Client: The target is the S-layer homology domain-containing protein from Paenibacillus aceti.

Target sequence: MTREEMAVMLIRAYSLFIGEELNPAAATPFKDAGEIAPYARSFVDQAVDLGLLKGRGAVEFAPKSALTRAESAQVIVNLLGGLTH

Starting minibinder: SKFLSKEDKEEQKGQRKAAKLFKELAKKLKKEGNKKKFVKLFVIYLIFIKVFGPSFMDNEDIKEFLELLEEVAEEDDDEDEEEEEAEEMLELLL

Modelled complex:
Amino acid sequence: MTREEMAVMLIRAYSLFIGEELNPAAATPFKDAGEIAPYARSFVDQAVDLGLLKGRGAVEFAPKSALTRAESAQVIVNLLGGLTH
Amino acid sequence: SKFLSKEDKEEQKGQRKAAKLFKELAKKLKKEGNKKKFVKLFVIYLIFIKVFGPSFMDNEDIKEFLELLEEVAEEDDDEDEEEEEAEEMLELLL
């Protein structure tokens, strides 16, 4: 699963739990934002805004890179922590 | 060999933390009587069991979560409708 695909899944799960669609987030300033698929762009922006996913390094998102199993575990922890409130 | 890689250790740490959060949130939702959010939490669990695989089910905190789910399922007359919603959501996320 790529990082941009995970962003879509995270936001859908978050929206399911809270019972509403999320407002658009501000565009993230990653240097590689042009590599994010159009369908995933708003999901990436929302996931980063909510702290569910973070950039890789100071200025990159790496949308086409696969998540490792350890990264996937941390992202799930981030989601559940956001839902606790 | 019994040596775990750094990656495997980080995954196991994250899985244990996630399992505790599942259990804690399930207890809160059960105490509040919030069945709809409890079912939604179960949908989220099913998505992530697909990511982690079946060994995640061996965790003691996950076993407690599943016991709480069984108790909630026994208490509710409208369970079939919520199960259908969960199945539809799983299809959309897959």
């Amino acid at each position: 699963m790529t990082r941009e695909e995970m962003a879509v899944m995270l936001i859908r799960a978050y929206s399911l739990f809270i019972g509403e669609e999320l407002n658009p987030a501000a565009a993230t300033p990653f240097k590689d934002a042009g590599e994010i698929a159009p369908y995933a762009r708003s999901f990436v922006d929302q996931a980063v805004d909510l702290g569910l996913l973070k950039g890789r390094g100071a200025v990159e998102f790496a949308p086409k890179s696969a998540l490792t199993r350890a990264e996937s575990a941390q992202v799930i922890v981030n989601l559940l922590g956001g839902l606790t409130h | 060999s019994k040596f775990l890689s750094k990656e495997d250790k980080e995954e196991q740490k994250g899985q244990r933390k996630a399992a505790k959060l599942f259990k804690e949130l399930a207890k809160k939702l059960k105490k509040e009587g919030n069945k709809k959010k409890f079912v939604k939490l179960f949908v989220i669990y099913l998505i992530f069991i697909k990511v982690f695989g079946p060994s995640f089910m061996d965790n003691e905190d996950i076993k407690e979560f599943l016991e709480l789910l069984e108790e909630v399922a026994e208490e509710d007359d409208d369970e079939d409708e919520e199960e259908e919603e969960a199945e539809e959501m799983l299809e959309l996320l897959l």

Consultant: Every structure and binding outcome here comes from computation rather than experiment.

Client: Round 1 makes F22->Y and K28->Y in the binder's helix 1 and L41->F in helix 2. F22 rests against target L80, K28 grazes target T84, and L41 grazes target F17 and L80. Where does the variant stand against its parent, the best design so far?

Consultant: Far behind, by prediction. No reliable pose emerges, so contacts cannot explain it. The larger side chains at 22 and 41 might crowd target L80.

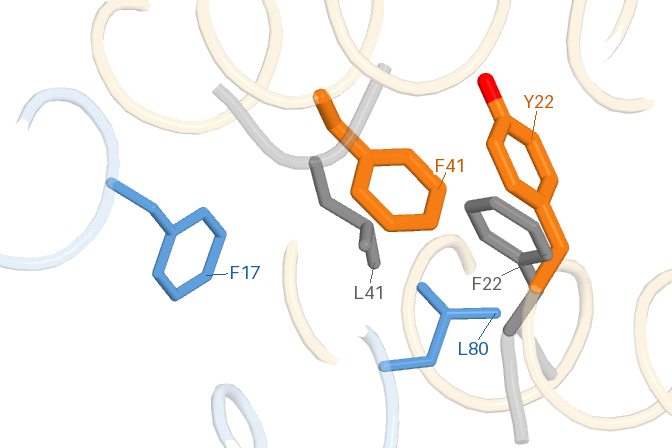
L41->F and F22->Y near target F17 and L80, with old side chains gray, new ones orange and target residues blue. Each close-up shows one of several predicted models, with close polar atoms joined by dashes; the text counts only contacts that most of the models share.

Client: Round 2 makes E10->I and L21->F in helix 1. E10 brushes target A70, and L21 covers target V77 and L80. How does binding change?

Consultant: Predicted binding erodes, so the parent stays. I10 meets target A70, while F21 trades target V77 for G81, keeping L80. Binder D8 loses its salt bridge to target R69. Either loss could contribute.

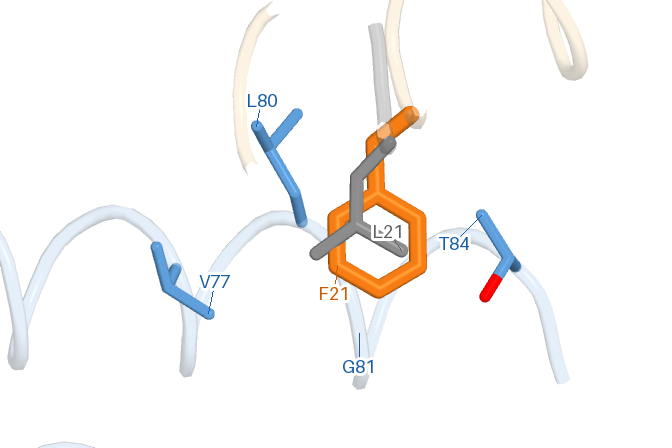
L21->F beside target V77, L80 and G81.

Client: Round 3 combines G14->L, L25->I and F48->D. G14 skims target A73 and V77, L25 contacts target F17, L83 and T84, and F48 lies against target I76. Does the variant retain less affinity?

Consultant: No, predicted affinity is about the same, and the parent stays. L14 reaches target A73, Q74 and V77, I25 exchanges target L83 for L80, and D48 only grazes target I76 and L80. Packing gained at 14 may offset packing lost at 48.

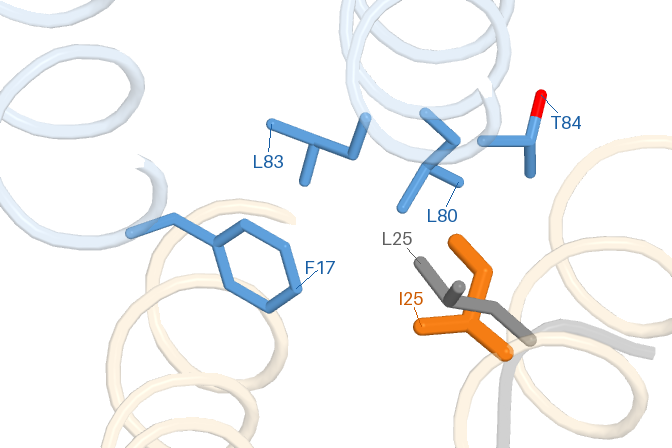
L25->I among target F17, L80, L83 and T84.

Client: Round 4 brings K30->Y, F52->L and E64->D. Only F52, in helix 2, steadily touches the target, at S72, A73 and I76. Does binding survive intact?

Consultant: Yes, essentially intact in the model, though the parent stays. L52 keeps target S72 and A73 but not I76, and binder D8 loses its salt bridge. An aromatic ring at 52 seems dispensable.

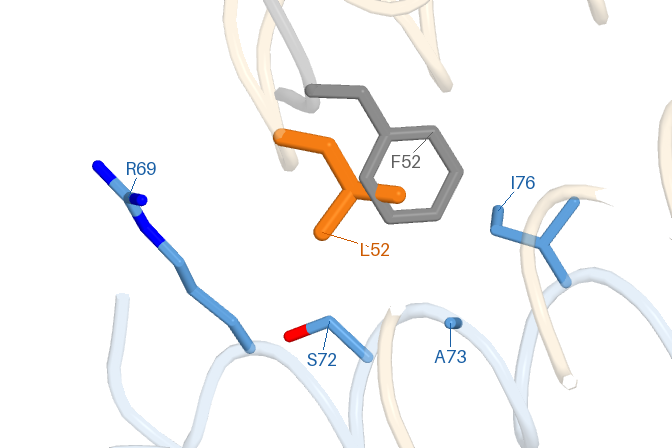
F52->L facing target S72, A73 and I76.

Client: Round 5 makes E7->I, E10->G and F48->L. E7 hydrogen-bonds to target T68 and the backbone of R69 and A70. E10 brushes target A70, and F48 meets target I76. Would omitting this variant mean missing a better binder?

Consultant: No, drop it; predicted binding declines. L48 still meets target I76, but I7 has no steady contact and binder D8's salt bridge disappears. Isoleucine's side chain cannot accept hydrogen bonds as glutamate's does, a plausible cause, though not an isolated one.

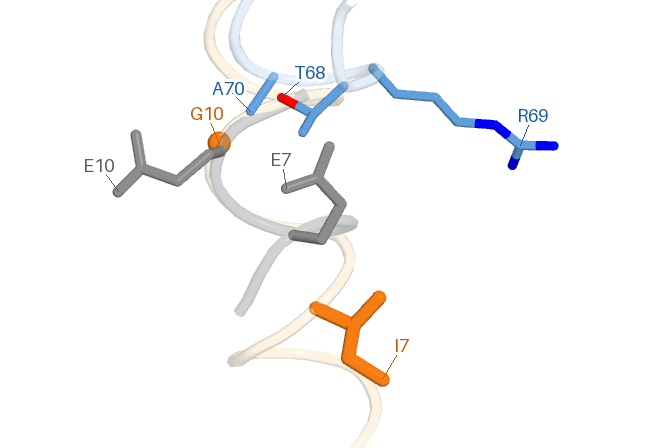
E7->I and E10->G near target T68, R69 and A70.

Client: Round 6 pairs F22->L with K40->R. F22 touches target L80. K40, in helix 2, lies along target L16 and F17 and hydrogen-bonds to the L16 backbone. Is this a downgrade?

Consultant: No, a predicted lateral move, so the parent stays. L22 keeps target L80, and R40 bonds to the backbone of both target L16 and F17. Arginine offers more hydrogen-bond donors, but lost packing against target L16 may cancel the benefit.

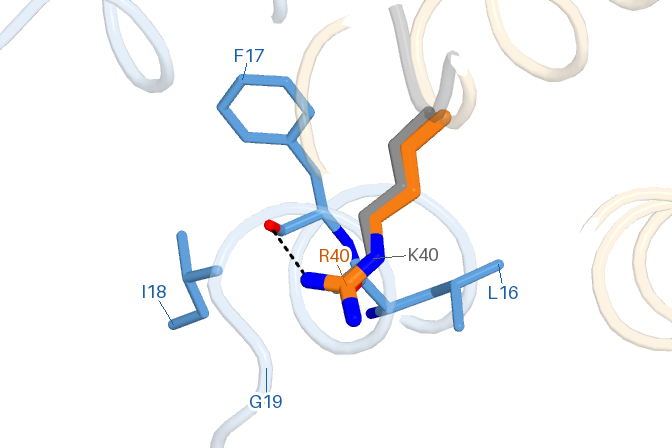
K40->R beside target L16 and F17.

Client: Round 7 makes K17->L and L41->M. Binder K17 leans on target V77, and L41 grazes target F17 and L80. Where does this one stand?

Consultant: Level with the parent in predicted binding, and not adopted. L17 keeps target V77, and M41 settles against target F17. Lysine's hydrocarbon stem may already supply what leucine offers that valine.

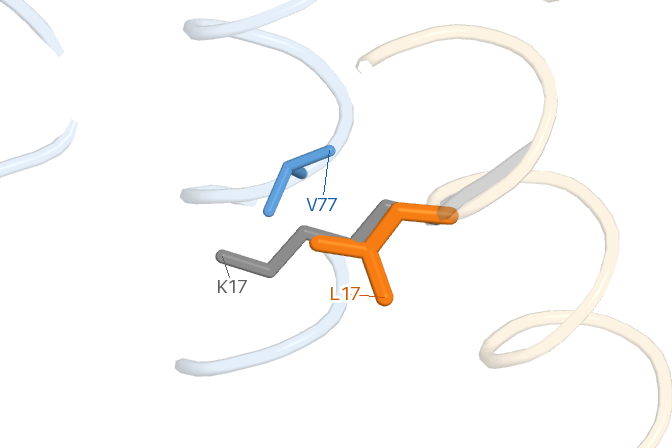
K17->L next to target V77.

Client: Round 8 combines K17->H, L29->R and K37->L. K17 touches target V77, while L29 and K37 both contact target F17. What happens to binding?

Consultant: It erodes sharply in the prediction, and the parent stays. All three positions keep their partners, and R29 adds a hydrogen bond to the target's L83 backbone. Binder I44 leaves target F17, but the contacts don't explain so large a drop.

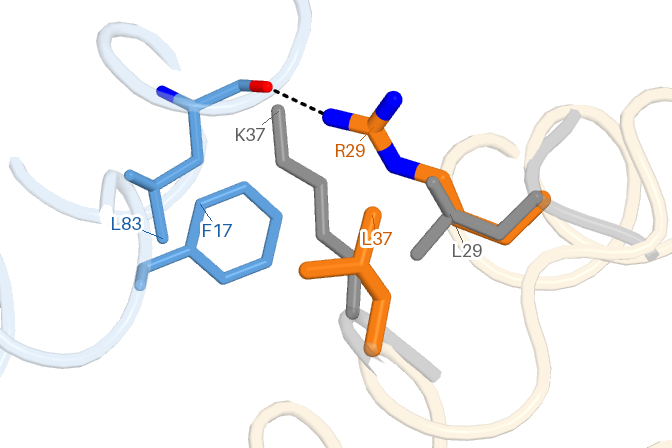
L29->R and K37->L around target F17 and L83.

Client: Round 9 makes F48->D, F52->L and E79->I. Both phenylalanines touch target I76, and F52 also meets target S72 and A73. E79, in helix 4, has no steady contact. Is less affinity retained?

Consultant: No, it is predicted to hold more, and becomes the parent. D48 skims target I76 and L80, and L52 contacts target A73 and I76. Binder I44 moves from target F17 to A13 and L83, and binder V51 gains target M6. Removing both rings may let helix 2 seat better, but no single substitution can take the credit.

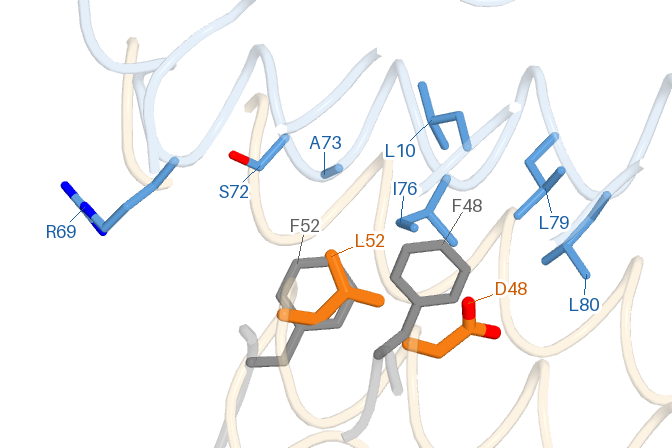
F52->L and F48->D near target A73, I76 and L80.

Client: Round 10 makes K20->R in helix 1 and A86->I in helix 4. Neither old residue steadily touches the target. Does binding come through intact?

Consultant: Yes, and predicted binding improves, so both carry forward. Neither new residue makes steady contact, although binder E85 now meets target L16. The effect may be indirect, perhaps through packing among the binder's helices.

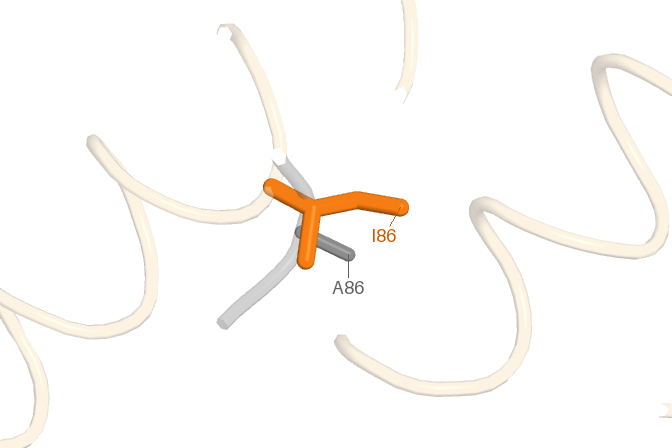
A86->I, with no target residue close enough to draw.

Client: Round 11 makes G14->L, L25->I and I44->V. G14 skims target A73 and V77, L25 contacts target F17 and L83, and I44 contacts target A13 and L83. Would skipping it cost us a better binder?

Consultant: No, skip it; modelled binding falls steeply. L14 reaches target A73, Q74 and V77, I25 moves to target L80 and T84, and V44 to target L79 and L80. Binder E7 loses its bonds to the target backbone, and D8 its salt bridge. Round 3 tolerates the first two substitutions, which casts suspicion on the shorter V44, but the background differs.

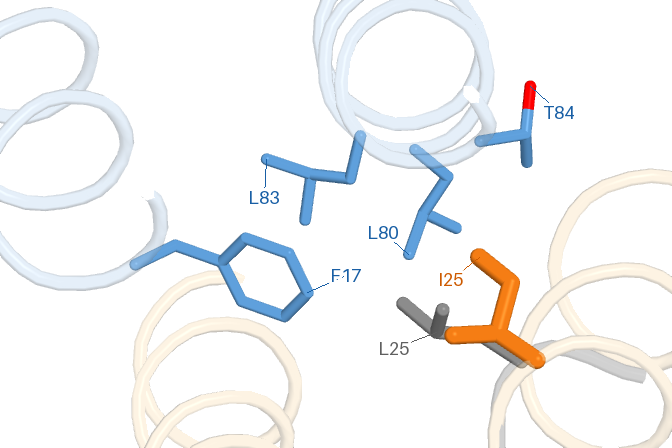
L25->I with target F17, L80, L83 and T84.

Client: Round 12 pairs L21->F with L52->V. L21 covers target V77 and L80, and L52 covers target A73 and I76. Should we consider it a downgrade?

Consultant: Yes, a large predicted downgrade, and the parent stays. There is no dependable pose to inspect. Both variants with F21 fare poorly, suggesting the ring fits badly, though valine may also be too short at 52.

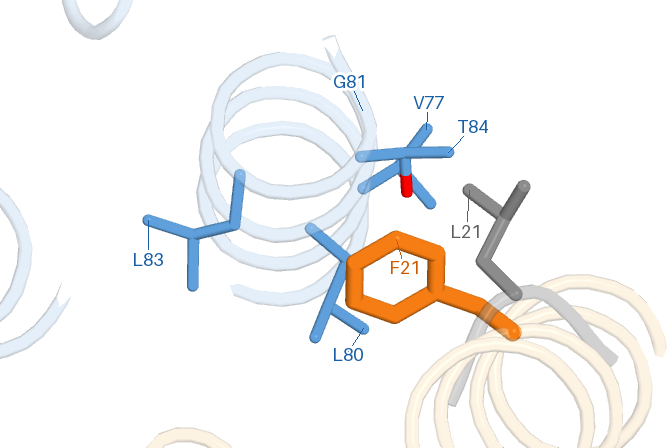
L21->F laid onto the parent's pose, near target V77, L80 and G81.

Client: Round 13 makes E10->K and M89->Q. E10 brushes target A70, and M89, in helix 4, lies against target R12 and L16. Where does it stand relative to the parent?

Consultant: Far behind in computed binding, so it is set aside. The binder shifts: Q89 keeps only target L16, K10 still brushes target A70, and binder E7 and K40 each lose a bond to the target backbone. Polar glutamine may pack less well than methionine, or the charge reversal may be unwelcome near target R69.

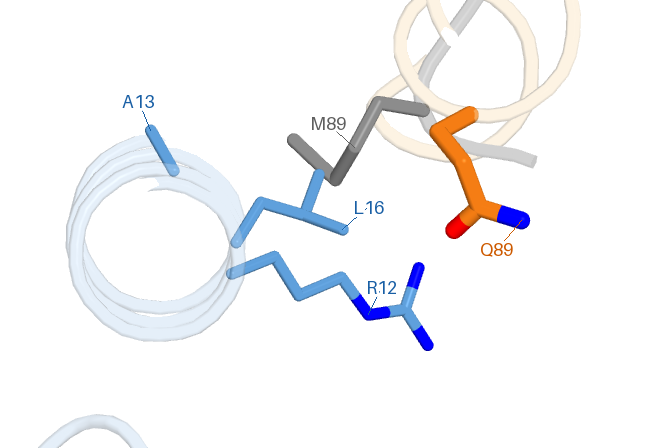
M89->Q beside target R12, A13 and L16.

Client: Round 14 makes K13->R and L92->A. Binder K13 has no steady contact, and L92 lightly touches target R12. Briefly, how does binding change?

Consultant: Predicted binding erodes badly, and the parent stays. No trustworthy pose emerges, and the sparse original contacts don't explain why. L92 might help hold helix 4 in place.

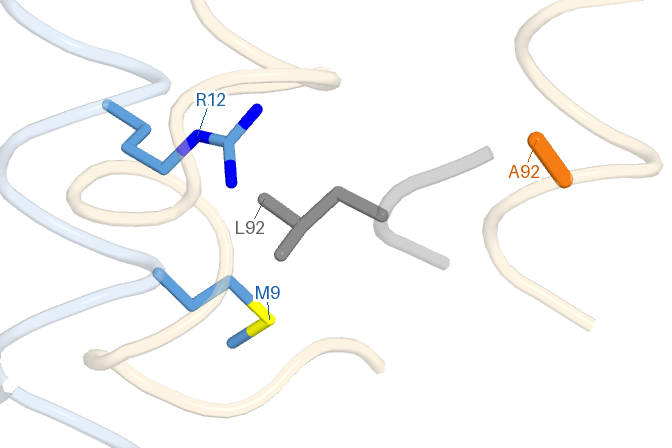
L92->A laid onto the parent's pose, near target M9 and R12.

Client: Round 15 combines F22->L, K40->R and I47->M. F22 touches target L80, K40 lies along target L16 and F17 with a bond to the L16 backbone, and I47 contacts target M9 and A13. Does it retain less affinity?

Consultant: No, its expected affinity is higher, making it the new parent. L22 and M47 keep the same partners, R40's hydrogen bond goes to the target's F17 backbone, and binder I44 regains target F17. Flexible methionine may fit the nonpolar patch better, since the other two substitutions together are neutral in round 6, albeit on a different parent.

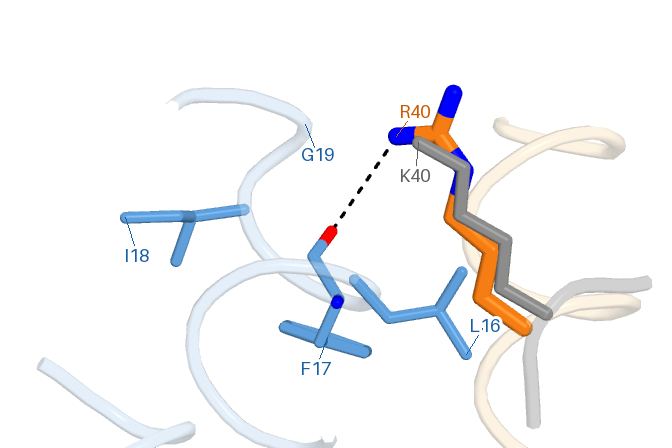
K40->R alongside target L16, F17 and I18.

Client: Round 16 makes L29->G and L93->I. L29 touches target F17, and L93 spans target R12, A13 and L16. Does binding survive intact?

Consultant: Yes, predicted binding is about unchanged, and the parent stays. G29 loses its contact, I93 keeps the same partners, and binder L94 gains target M9. The contact at 29 may be dispensable, or compensated for.

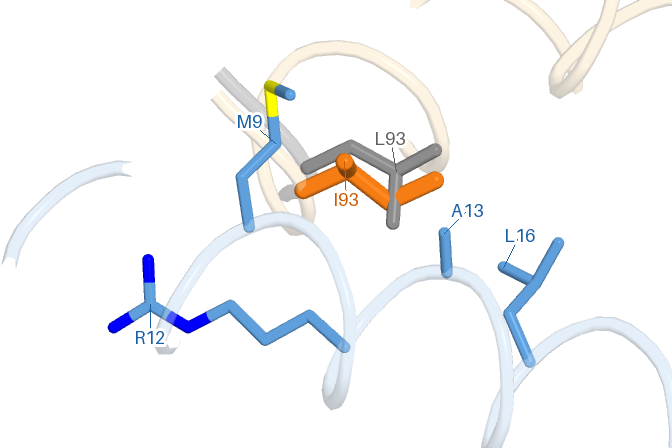
L93->I near target M9, R12, A13 and L16.

Client: Round 17 makes L25->K, L29->P and M47->I. L25 contacts target L83 and T84, L29 target F17, and M47 target M9 and A13. Would leaving it out mean missing a better binder?

Consultant: No, leave it out; predicted binding declines severely, with no reliable pose. Proline may disrupt helix 1, lysine may put charge against a nonpolar surface, and losing M47 could also hurt.

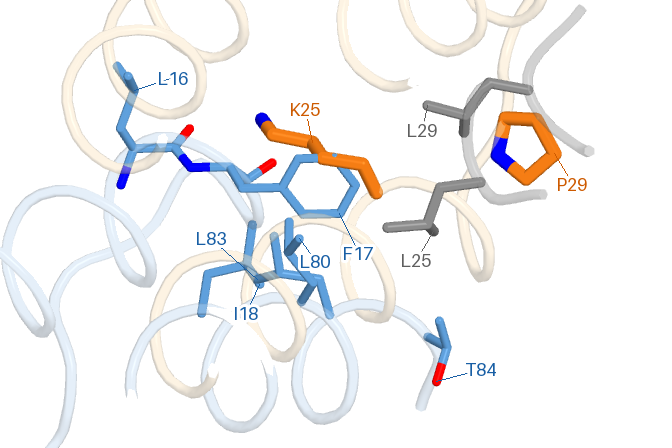
L25->K and L29->P laid onto the parent's pose, near target F17, L83 and T84.

Client: Which design is best overall?

Consultant: The round 15 design, predicted to bind far better than the start, with a confidently modelled interface. It carries K20->R, F22->L, K40->R, I47->M, F48->D, F52->L, E79->I and A86->I.

Final sequence: SKFLSKEDKEEQKGQRKAARLLKELAKKLKKEGNKKKFVRLFVIYLMDIKVLGPSFMDNEDIKEFLELLEEVAEEDDDIDEEEEEIEEMLELLL

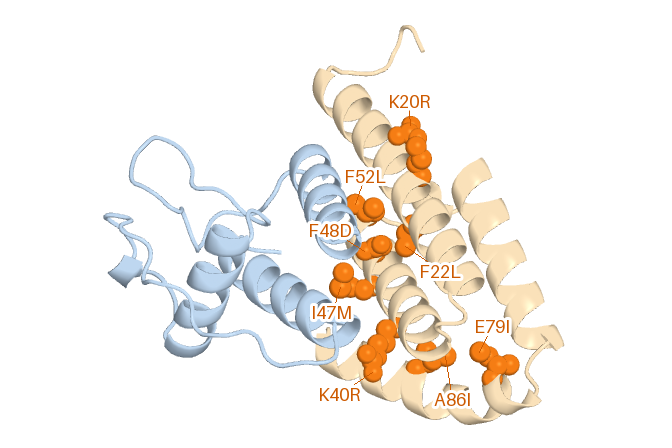
The final complex, with the target pale blue, the binder pale orange and side chains that differ from the start as orange spheres.

Client: What does this target want from a binder?

Consultant: The predictions favor an acidic anchor beside a broad nonpolar face. Binder E7 hydrogen-bonds to target T68 and the backbone of R69 and A70, while binder D8 and E11 form salt bridges with target R69.

Further along helix 1, they favor leucines at 21, 22 and 25, covering target V77, L80, L83 and T84. In helix 2, the favored set is arginine or lysine at 40 to bond to the target backbone, isoleucine at 44 and methionine at 47 over target M9, A13 and F17, and leucine at 52 against target A73 and I76. Neither 48 nor 52 appears to need a ring, and 48 accepts aspartate. In helix 4, nonpolar side chains at 89 and 93 cover target L16.

The predictions disfavor variants that remove E7, put phenylalanine at 21, place positive charge at 25 or 29 or proline at 29, make 89 polar, or shorten I44, L52 or L92. Those substitutions all come with others, so each warning is an inference.